Interviewer: The target is a bacterial barstar (barnase inhibitor) domain-containing protein, with this sequence: MPQGPDLPVLVVDGSRFDDLAGFAREVSRLLDGYTWRGNLDALNDVLRGGYGTPPGGFVLRWLHSERSRDALGHAETAHRLERLLPAVDPSGRAAFVARLDAARRGEGPTLFDEIVALVREHGPGGGEAADGVVLELV

The starting antibody Fv is: VH: EVQLQQSGADLVKPGASVKLSCTASGFPFSLYDVHWVKQRPEQGLEWIGRIIIILGNIKYDPKFQGKATITTDTSSNTAYLQLSSLTSEDTAVYYCASRDLYSEEYKLYWGQGTSVTVSS VL: DIQMTQSPASLSASVGETVTITCRASGNIKGNLAWYQQKQGKSPQLLVYSASNLADGVPSRFSGSGSGTQYSLKINSLQPEDFGSYYCQHMAKLPRTFGGGTKLEIK

Backbone model:
């Protein structure tokens, strides 16, 4: 298993954005002909080597990641969930509202947490570890 | 301290269903995944499936598709494994295991196991 | 799906000996292999992840190695607490599959 030094390095700099839209812009700069707008399912394809990322794996070096934890924290999570709420299927609305209410109280998982979990799915310990994505939070 | 407490042993009849539980304490449940593993003595360990709780991402081994259903209740920090249409092949010990998705160290916590016996 | 072939199925050894257990994958798993120890009546416990990284608290007499399709677990200077069953598991993609296990007994 590569430990990262022989892989291409893709850099996301947490000092360059303050919200999800900014994060999506910075991620999109790493891609070939695709603008990622924050859809987590599409991010899986990016991490598998789609849209110009190295298909044999890469290091995702996330600079100033503690700033990103704050920028994509509970407030931004609540804003995202508020925007999604009108499209939520009635059968799942109660659970969705519970998540939204928790985020408004500064509780529960954040967008940062979701993105980190999704990236790590494609590297060591994840379900698609053979994709060879190594996350570095700096 | 992280702990996974599993439900008690079950004796069930063929054709019935059973729902096993795995309750977490000592960590933020939504930041972990939960795996289910089956163990019969002659067949060793079999991976059944896994949920990434924060993503709602559930995957099963094809051999268990239709047999096993993984669900969670985040308000009680509990993961469930439901087994349907039970046969003698389902007699086994079932383990849950959970991993911190955010630690760079790979730490895996195991429940104590639940024995399921299918007999007439 | 990737199948894991583990050998030997059983092994007798004395305290102080060195033993090696091997696993072969049916396809390239790129070092995504874990080793587990299971004592009688207990849950499995992680020993090694990513082929060669020791889990927290595992004694340095354990080591894992390998790449591609061939992997090994080595236990140097066997201690009484090392007897039990050992399993490999690939973690390269889903489904994760286990090897058949190795029962390590006191000679």
């Amino acid at each position: 298993m590569p430990q990262g030094p022989d892989l291409p390095v893709l850099v996301v700099d947490g000092s360059r954005f303050d919200d999800l839209a900014g994060f999506a812009r910075e991620v999109s700069r790493l891609l070939d002909g695709y603008t990622w707008r924050g859809n987590l399912d599409a991010l899986n394809d990016v991490l598998r080597g789609g849209y110009g990322t190295p298909p044999g794996g890469f290091v995702l070096r996330w600079l100033h990641s503690e700033r990103s934890r704050d920028a994509l924290g509970h407030a931004e999570t609540a804003h995202r969930l508020e925007r999604l709420l009108p499209a939520v299927d009635p059968s799942g609305r109660a659970a969705f509202v519970a998540r939204l209410d928790a985020a408004r109280r500064g509780e529960g998982p954040t967008l940062f947490d979701e993105i980190v979990a999704l990236v790590r799915e494609h590297g060591p310990g994840g379900g698609e570890a053979a994709d060879g994505v190594v996350l570095e939070l700096v | 301290e992280v702990q996974l407490q599993q439900s008690g042993a079950d004796l069930v009849k063929p054709g019935a269903s059973v729902k096993l539980s795995c309750t977490a304490s000592g960590f933020p449940f939504s930041l972990y995944d939960v795996h289910w593993v089956k163990q019969r003595p002659e067949q060793g360990l079999e991976w059944i499936g896994r949920i990434i709780i924060i993503l709602g991402n559930i995957k099963y081994d094809p051999k268990f598709q239709g047999k096993a259903t993984i669900t969670t209740d985040t308000s009680s920090n509990t993961a469930y494994l439901q087994l349907s249409s039970l046969t003698s092949e389902d007699t086994a010990v079932y383990y849950c295991a959970s991993r911190d998705l955010y630690s760079e160290e790979y730490k895996l916590y195991w429940g104590q196991g639940t024995s399921v016996t299918v007999s007439s | 799906d990737i199948q894991m072939t583990q050998s030997p199925a059983s092994l007798s050894a004395s305290v102080g000996e060195t033993v090696t257990i091997t696993c072969r994958a049916s396809g390239n798993i790129k070092g995504n292999l874990a080793w587990y120890q299971q004592k009688q009546g207990k849950s499995p416990q992680l020993l090694v992840y990513s082929a060669s990284n020791l889990a927290d608290g595992v004694p340095s007499r354990f080591s894992g190695s390998g790449s591609g399709t061939q992997y090994s677990l080595k236990i140097n200077s066997l201690q009484p607490e090392d007897f039990g069953s050992y399993y490999c598991q690939h973690m390269a993609k889903l489904p994760r599959t286990f090897g058949g296990g190795t029962k390590l007994e006191i000679k």

Designer: All structures and outcomes here come from computation, so they are plausible predictions that no experiment has confirmed.

Interviewer: With H: and L: marking the antibody's heavy and light chains, target residues unprefixed, and each chain numbered sequentially, the first step is L:L94V in CDR-L3. What happens?

Designer: Predicted affinity decreases sharply. L:L94 rests against G127 in a glycine-rich target loop, and their backbones share a hydrogen bond. Valine is shorter and branches closer to the backbone, which may spoil that fit, but the model cannot place this variant reliably.

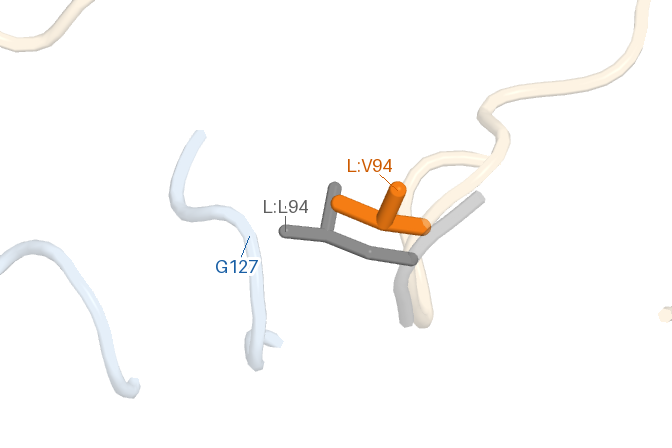
L:L94V beside G127, with the old side chain in gray, the new one in orange and target residues in blue. These views use one predicted model apiece and draw its polar contacts as dashes; the text counts only contacts that most of the models share.

Interviewer: What about H:L55I in CDR-H2 with H:Y106H in CDR-H3?

Designer: The pair brings a large predicted loss. In the starting design, H:L55 lies against E114 and L118 on a target helix, and H:Y106 covers G125. One change moves a branch point and the other brings a smaller, more polar ring. No dependable complex emerges, and either could be responsible.

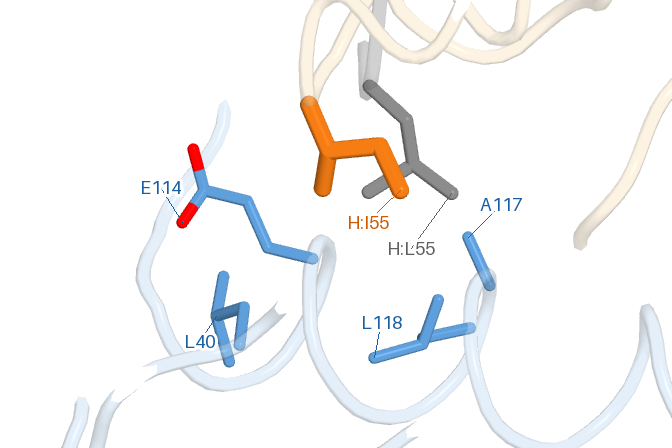
H:L55I with target residues E114, A117 and L118.

Interviewer: And H:S30I, in CDR-H1?

Designer: It underperforms badly in silico. The serine only grazes P109, whereas isoleucine presses against it and the antibody shifts on the target. The added bulk may cost more in overall alignment than the hydrophobic contact returns.

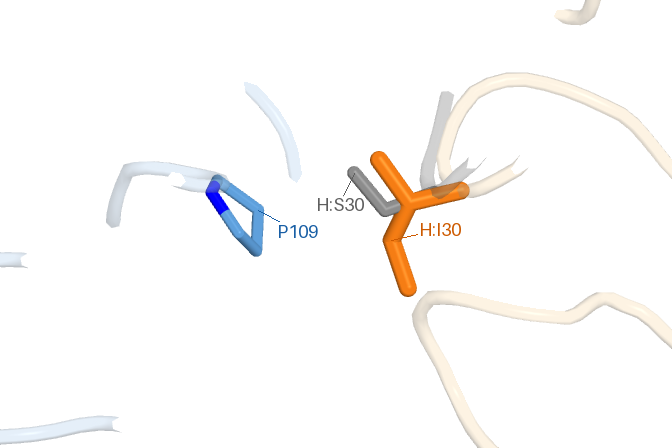
H:S30I next to target residue P109.

Interviewer: How does H:L55F fare alongside L:S50G in CDR-L2?

Designer: Predicted affinity decreases steeply, and the binding mode becomes uncertain. Phenylalanine might be too bulky for leucine's place against E114 and L118. L:S50 only brushes M1 and P124, but glycine could loosen its loop, so I can't separate the effects.

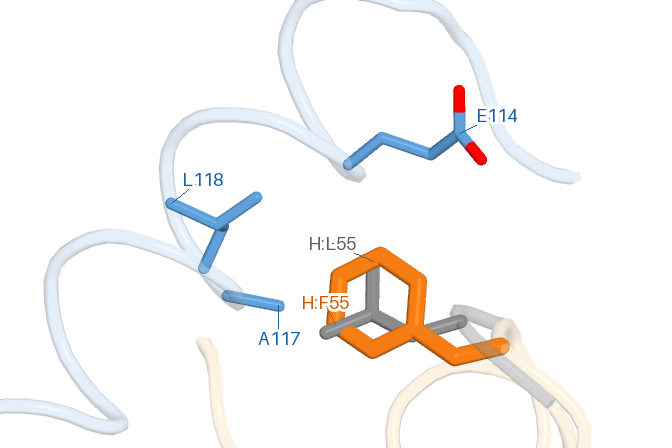
H:L55F with target residues E114, A117 and L118.

Interviewer: The next step is L:N32M, in CDR-L1.

Designer: That is a heavy predicted loss. The compact, polar asparagine sits against A129. Methionine is longer and lacks the amide, so it may fit poorly there, though the model offers no trustworthy arrangement to check.

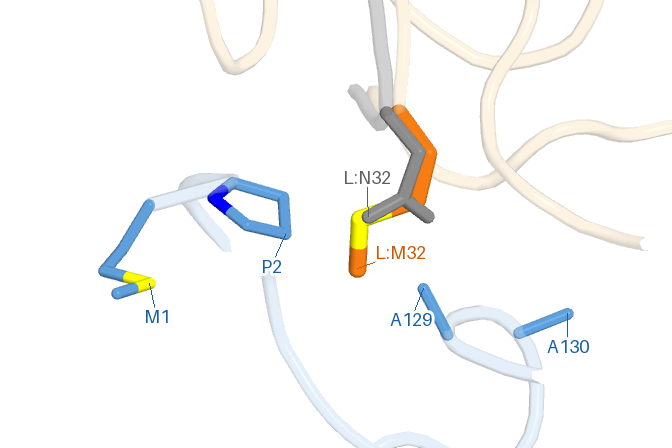
L:N32M with target residues M1, P2, A129 and A130.

Interviewer: What does H:L101N do in CDR-H3?

Designer: It underperforms by a wide margin in silico, with no reliable placement on the target. H:L101 hydrogen-bonds to R120 through its backbone, which asparagine could also do in principle. I infer that a hydrophobic side chain helps seat this part of the loop near A117.

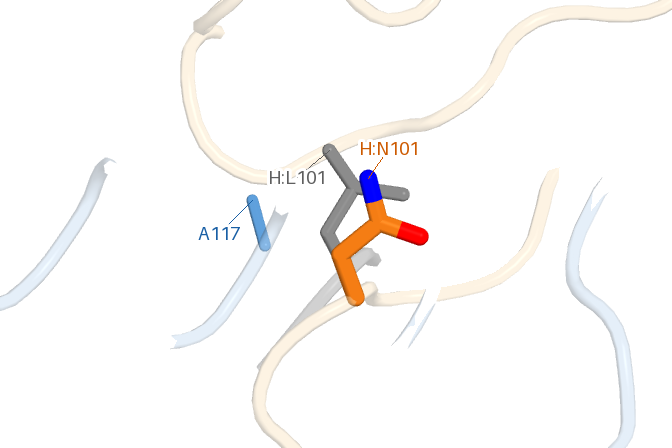
H:L101N near target residue A117.

Interviewer: Then L:K30V in CDR-L1 comes with L:R96H in CDR-L3.

Designer: Predicted affinity decreases. L:R96 hydrogen-bonds to the backbone of G125 and G126. The shorter histidine instead touches G127 and bonds to its backbone, while L:L94 loses its own bond there. At L:30, lysine skims M1 and A130, and valine only A130. Losing arginine's reach is a plausible cause, but it isn't isolated. The starting design is still the running best.

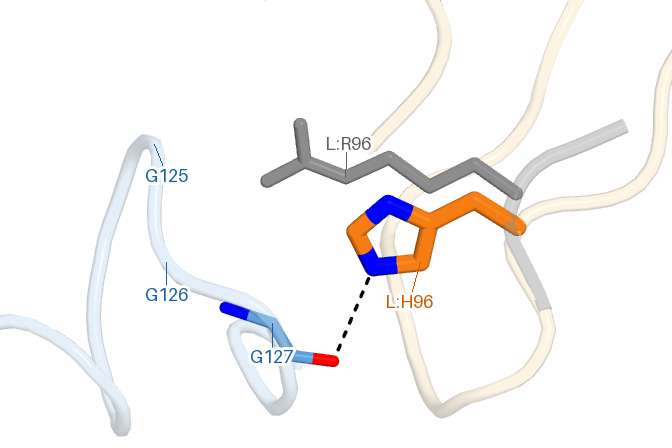
L:R96H with target residues G125, G126 and G127.

Interviewer: How about L:L94S?

Designer: The predicted loss is large, and the model settles on no convincing complex. Serine, like valine, is shorter than leucine. With both a polar and a nonpolar replacement faring poorly, leucine's reach toward G127 seems to matter.

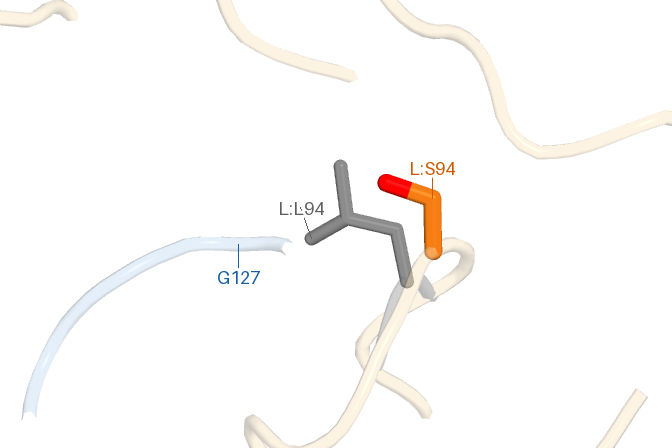
L:L94S beside target residue G127.

Interviewer: What comes of H:Y102H, in CDR-H3?

Designer: Predicted affinity increases, making this the running best. Like tyrosine, histidine hydrogen-bonds to the backbone of D113, nestles against D113 and V116, and bonds to R120 through its own backbone. A smaller polar ring may sit more comfortably on this helix, but the unchanged contacts don't explain the gain.

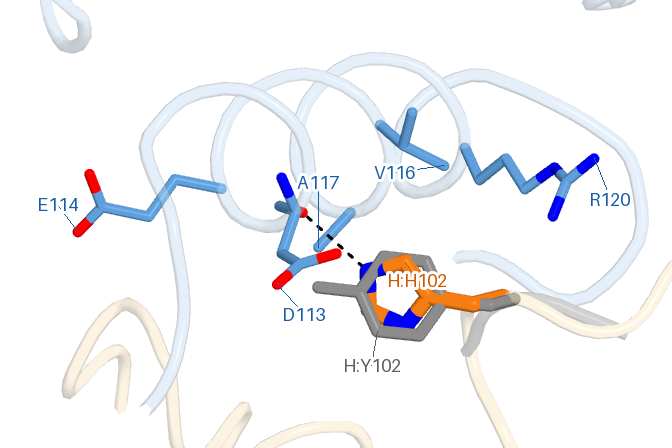
H:Y102H with target residues D113, V116 and R120.

Interviewer: On that background, what about L:A92L in CDR-L3?

Designer: It outperforms the running best in silico and is carried forward. The backbone hydrogen bonds with A129 and A130 persist, and leucine adds side-chain packing on A130. Elsewhere, H:L55 gains contact with A117, while L:N32 eases off A129 and L:M91 off G125. Covering the small, nonpolar alanine probably helps outweigh those losses.

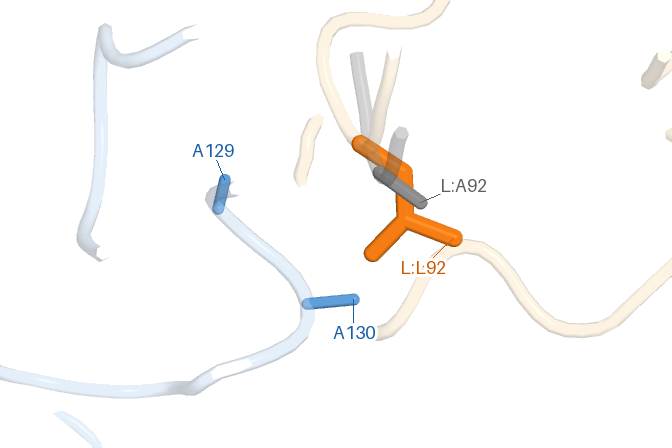
L:A92L with target residues A129 and A130.

Interviewer: The next step combines H:S30D with H:E104L in CDR-H3.

Designer: Together they give a predicted loss. By now H:S30 rests on P109, and aspartate does too. H:E104 lightly touches M1, R120 and L137, and leucine keeps only the faint contact with R120. Removing a negative charge near that arginine could hurt, as could adding one near this acidic helix.

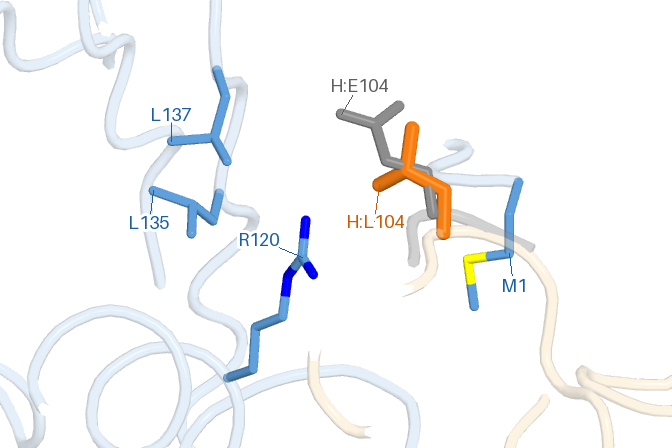
H:E104L with target residues M1, R120, L135 and L137.

Interviewer: And H:G56D in CDR-H2 with H:L101I?

Designer: This pair yields a predicted gain and becomes the running best. Isoleucine keeps the backbone bond to R120 and adds packing on A117, while H:56 has no lasting target contact as either residue. The gain comes despite H:L55 leaving E114 and L:L94 losing its backbone bond to G127. A hydrophobic fit at H:101 would agree with the asparagine result, but the aspartate may contribute indirectly.

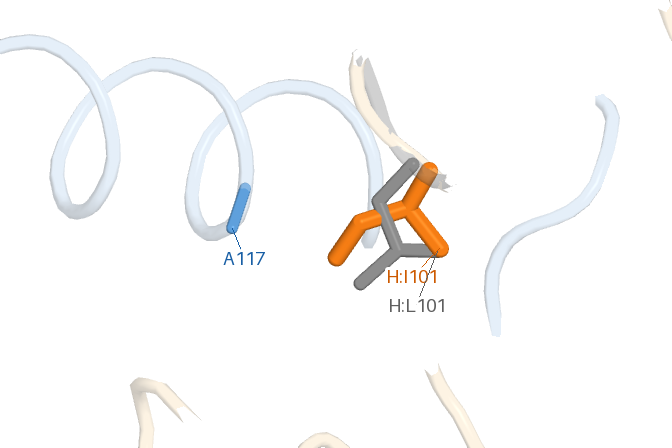
H:L101I beside target residue A117.

Interviewer: What happens with H:S30K and L:L92I?

Designer: Predicted affinity decreases. Lysine still meets P109, and isoleucine preserves both the packing on A130 and the backbone bonds with A129 and A130. The contacts offer no explanation, and neither change can be singled out.

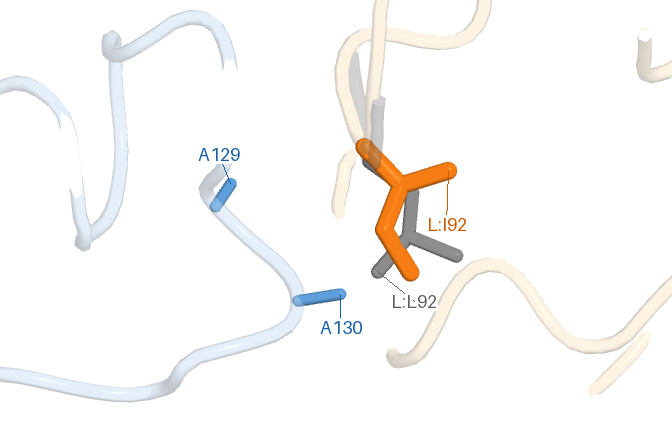
L:L92I with target residues A129 and A130.

Interviewer: Take H:I54V in CDR-H2 together with L:L94F.

Designer: That combination falls far behind in silico. H:I54 spans P109, D113 and E114, and the shorter valine gives up D113. Phenylalanine still lies against G127, and H:L55 regains E114. The lost helix contact, the bulkier ring or both could account for the result.

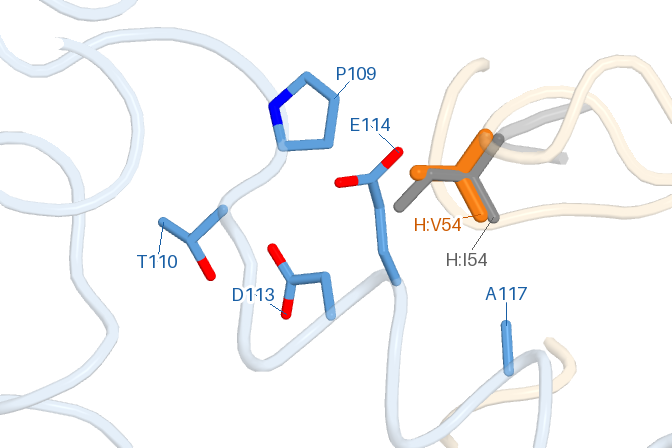
H:I54V with target residues P109, D113 and E114.

Interviewer: What about H:Y106F?

Designer: Predicted affinity is essentially unchanged, so the running best stays. At this stage either ring only skims G125, suggesting that the hydroxyl contributes little. L:L94 recovers its backbone bond to G127, without evident benefit.

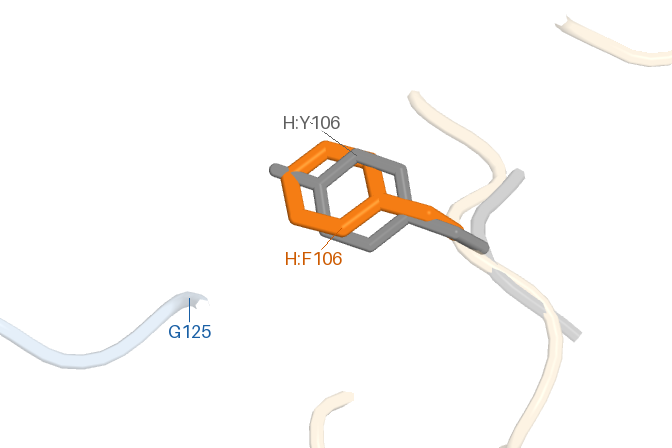
H:Y106F near target residue G125.

Interviewer: And L:M91Q, in CDR-L3?

Designer: It performs about the same in silico and isn't kept. Methionine and the similarly sized glutamine both make only glancing contact with G126 and A129, which may be why the added polarity is tolerated. Again the bond between L:L94 and G127 returns to no clear effect.

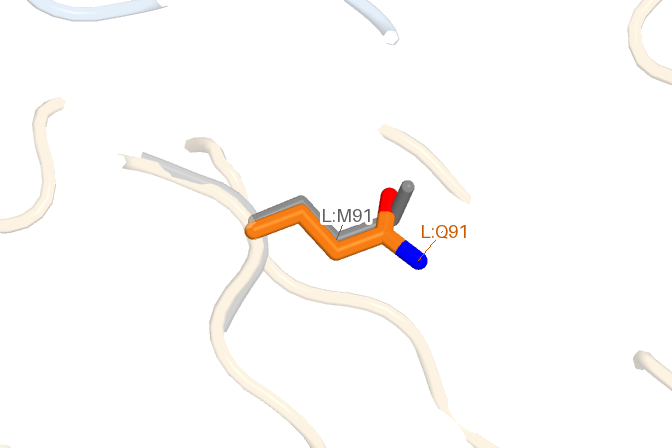
L:M91Q, with no target residue close enough to be drawn.

Interviewer: Which design is best overall?

Designer: The one carrying H:Y102H, L:A92L, H:G56D and H:L101I. It shows a large predicted gain over the start, and its interface is modelled with confidence. Its sequence is: VH: EVQLQQSGADLVKPGASVKLSCTASGFPFSLYDVHWVKQRPEQGLEWIGRIIIILDNIKYDPKFQGKATITTDTSSNTAYLQLSSLTSEDTAVYYCASRDIHSEEYKLYWGQGTSVTVSS VL: DIQMTQSPASLSASVGETVTITCRASGNIKGNLAWYQQKQGKSPQLLVYSASNLADGVPSRFSGSGSGTQYSLKINSLQPEDFGSYYCQHMLKLPRTFGGGTKLEIK

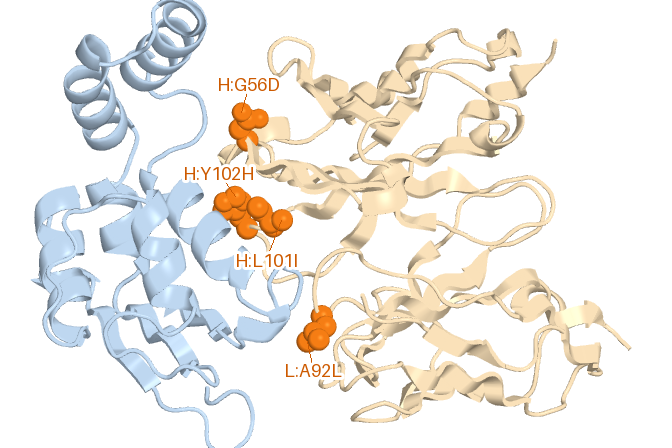
The final complex, with the target in pale blue, the binder in pale orange and side chains that differ from the start as orange spheres.

Interviewer: So what does this target want from a binder?

Designer: The predictions favor gripping both the helix around D113 to E121 and the glycine-rich stretch running on to A130. On the helix side, they favor aliphatic side chains: H:L31 on D113, H:I54 across P109, D113 and E114, H:L55 on A117 and L118, and H:I101 on A117. Histidine is preferred to tyrosine at H:102, against D113 and V116. Complementary charges complete this side, with salt bridges from H:R50 to E121 and H:E104 to R120 in the final model.

The glycine-rich stretch mostly offers backbone, and the favored partners are long hydrogen-bond donors: H:R99 for G125, and L:R96 for G125 and G126. Leucines at L:92 and L:94 cover A130 and G127, with the L:92 backbone also bonding to A129 and A130.

The predictions argue against shortening L:94, putting polar asparagine at H:101, or adding hydrophobic bulk at H:30 or L:32. Replacements at H:54, H:55, H:104 and L:96 also lose ground, though only in paired changes, so that warning is less certain. H:106 and L:91 appear to tolerate similarly sized substitutes.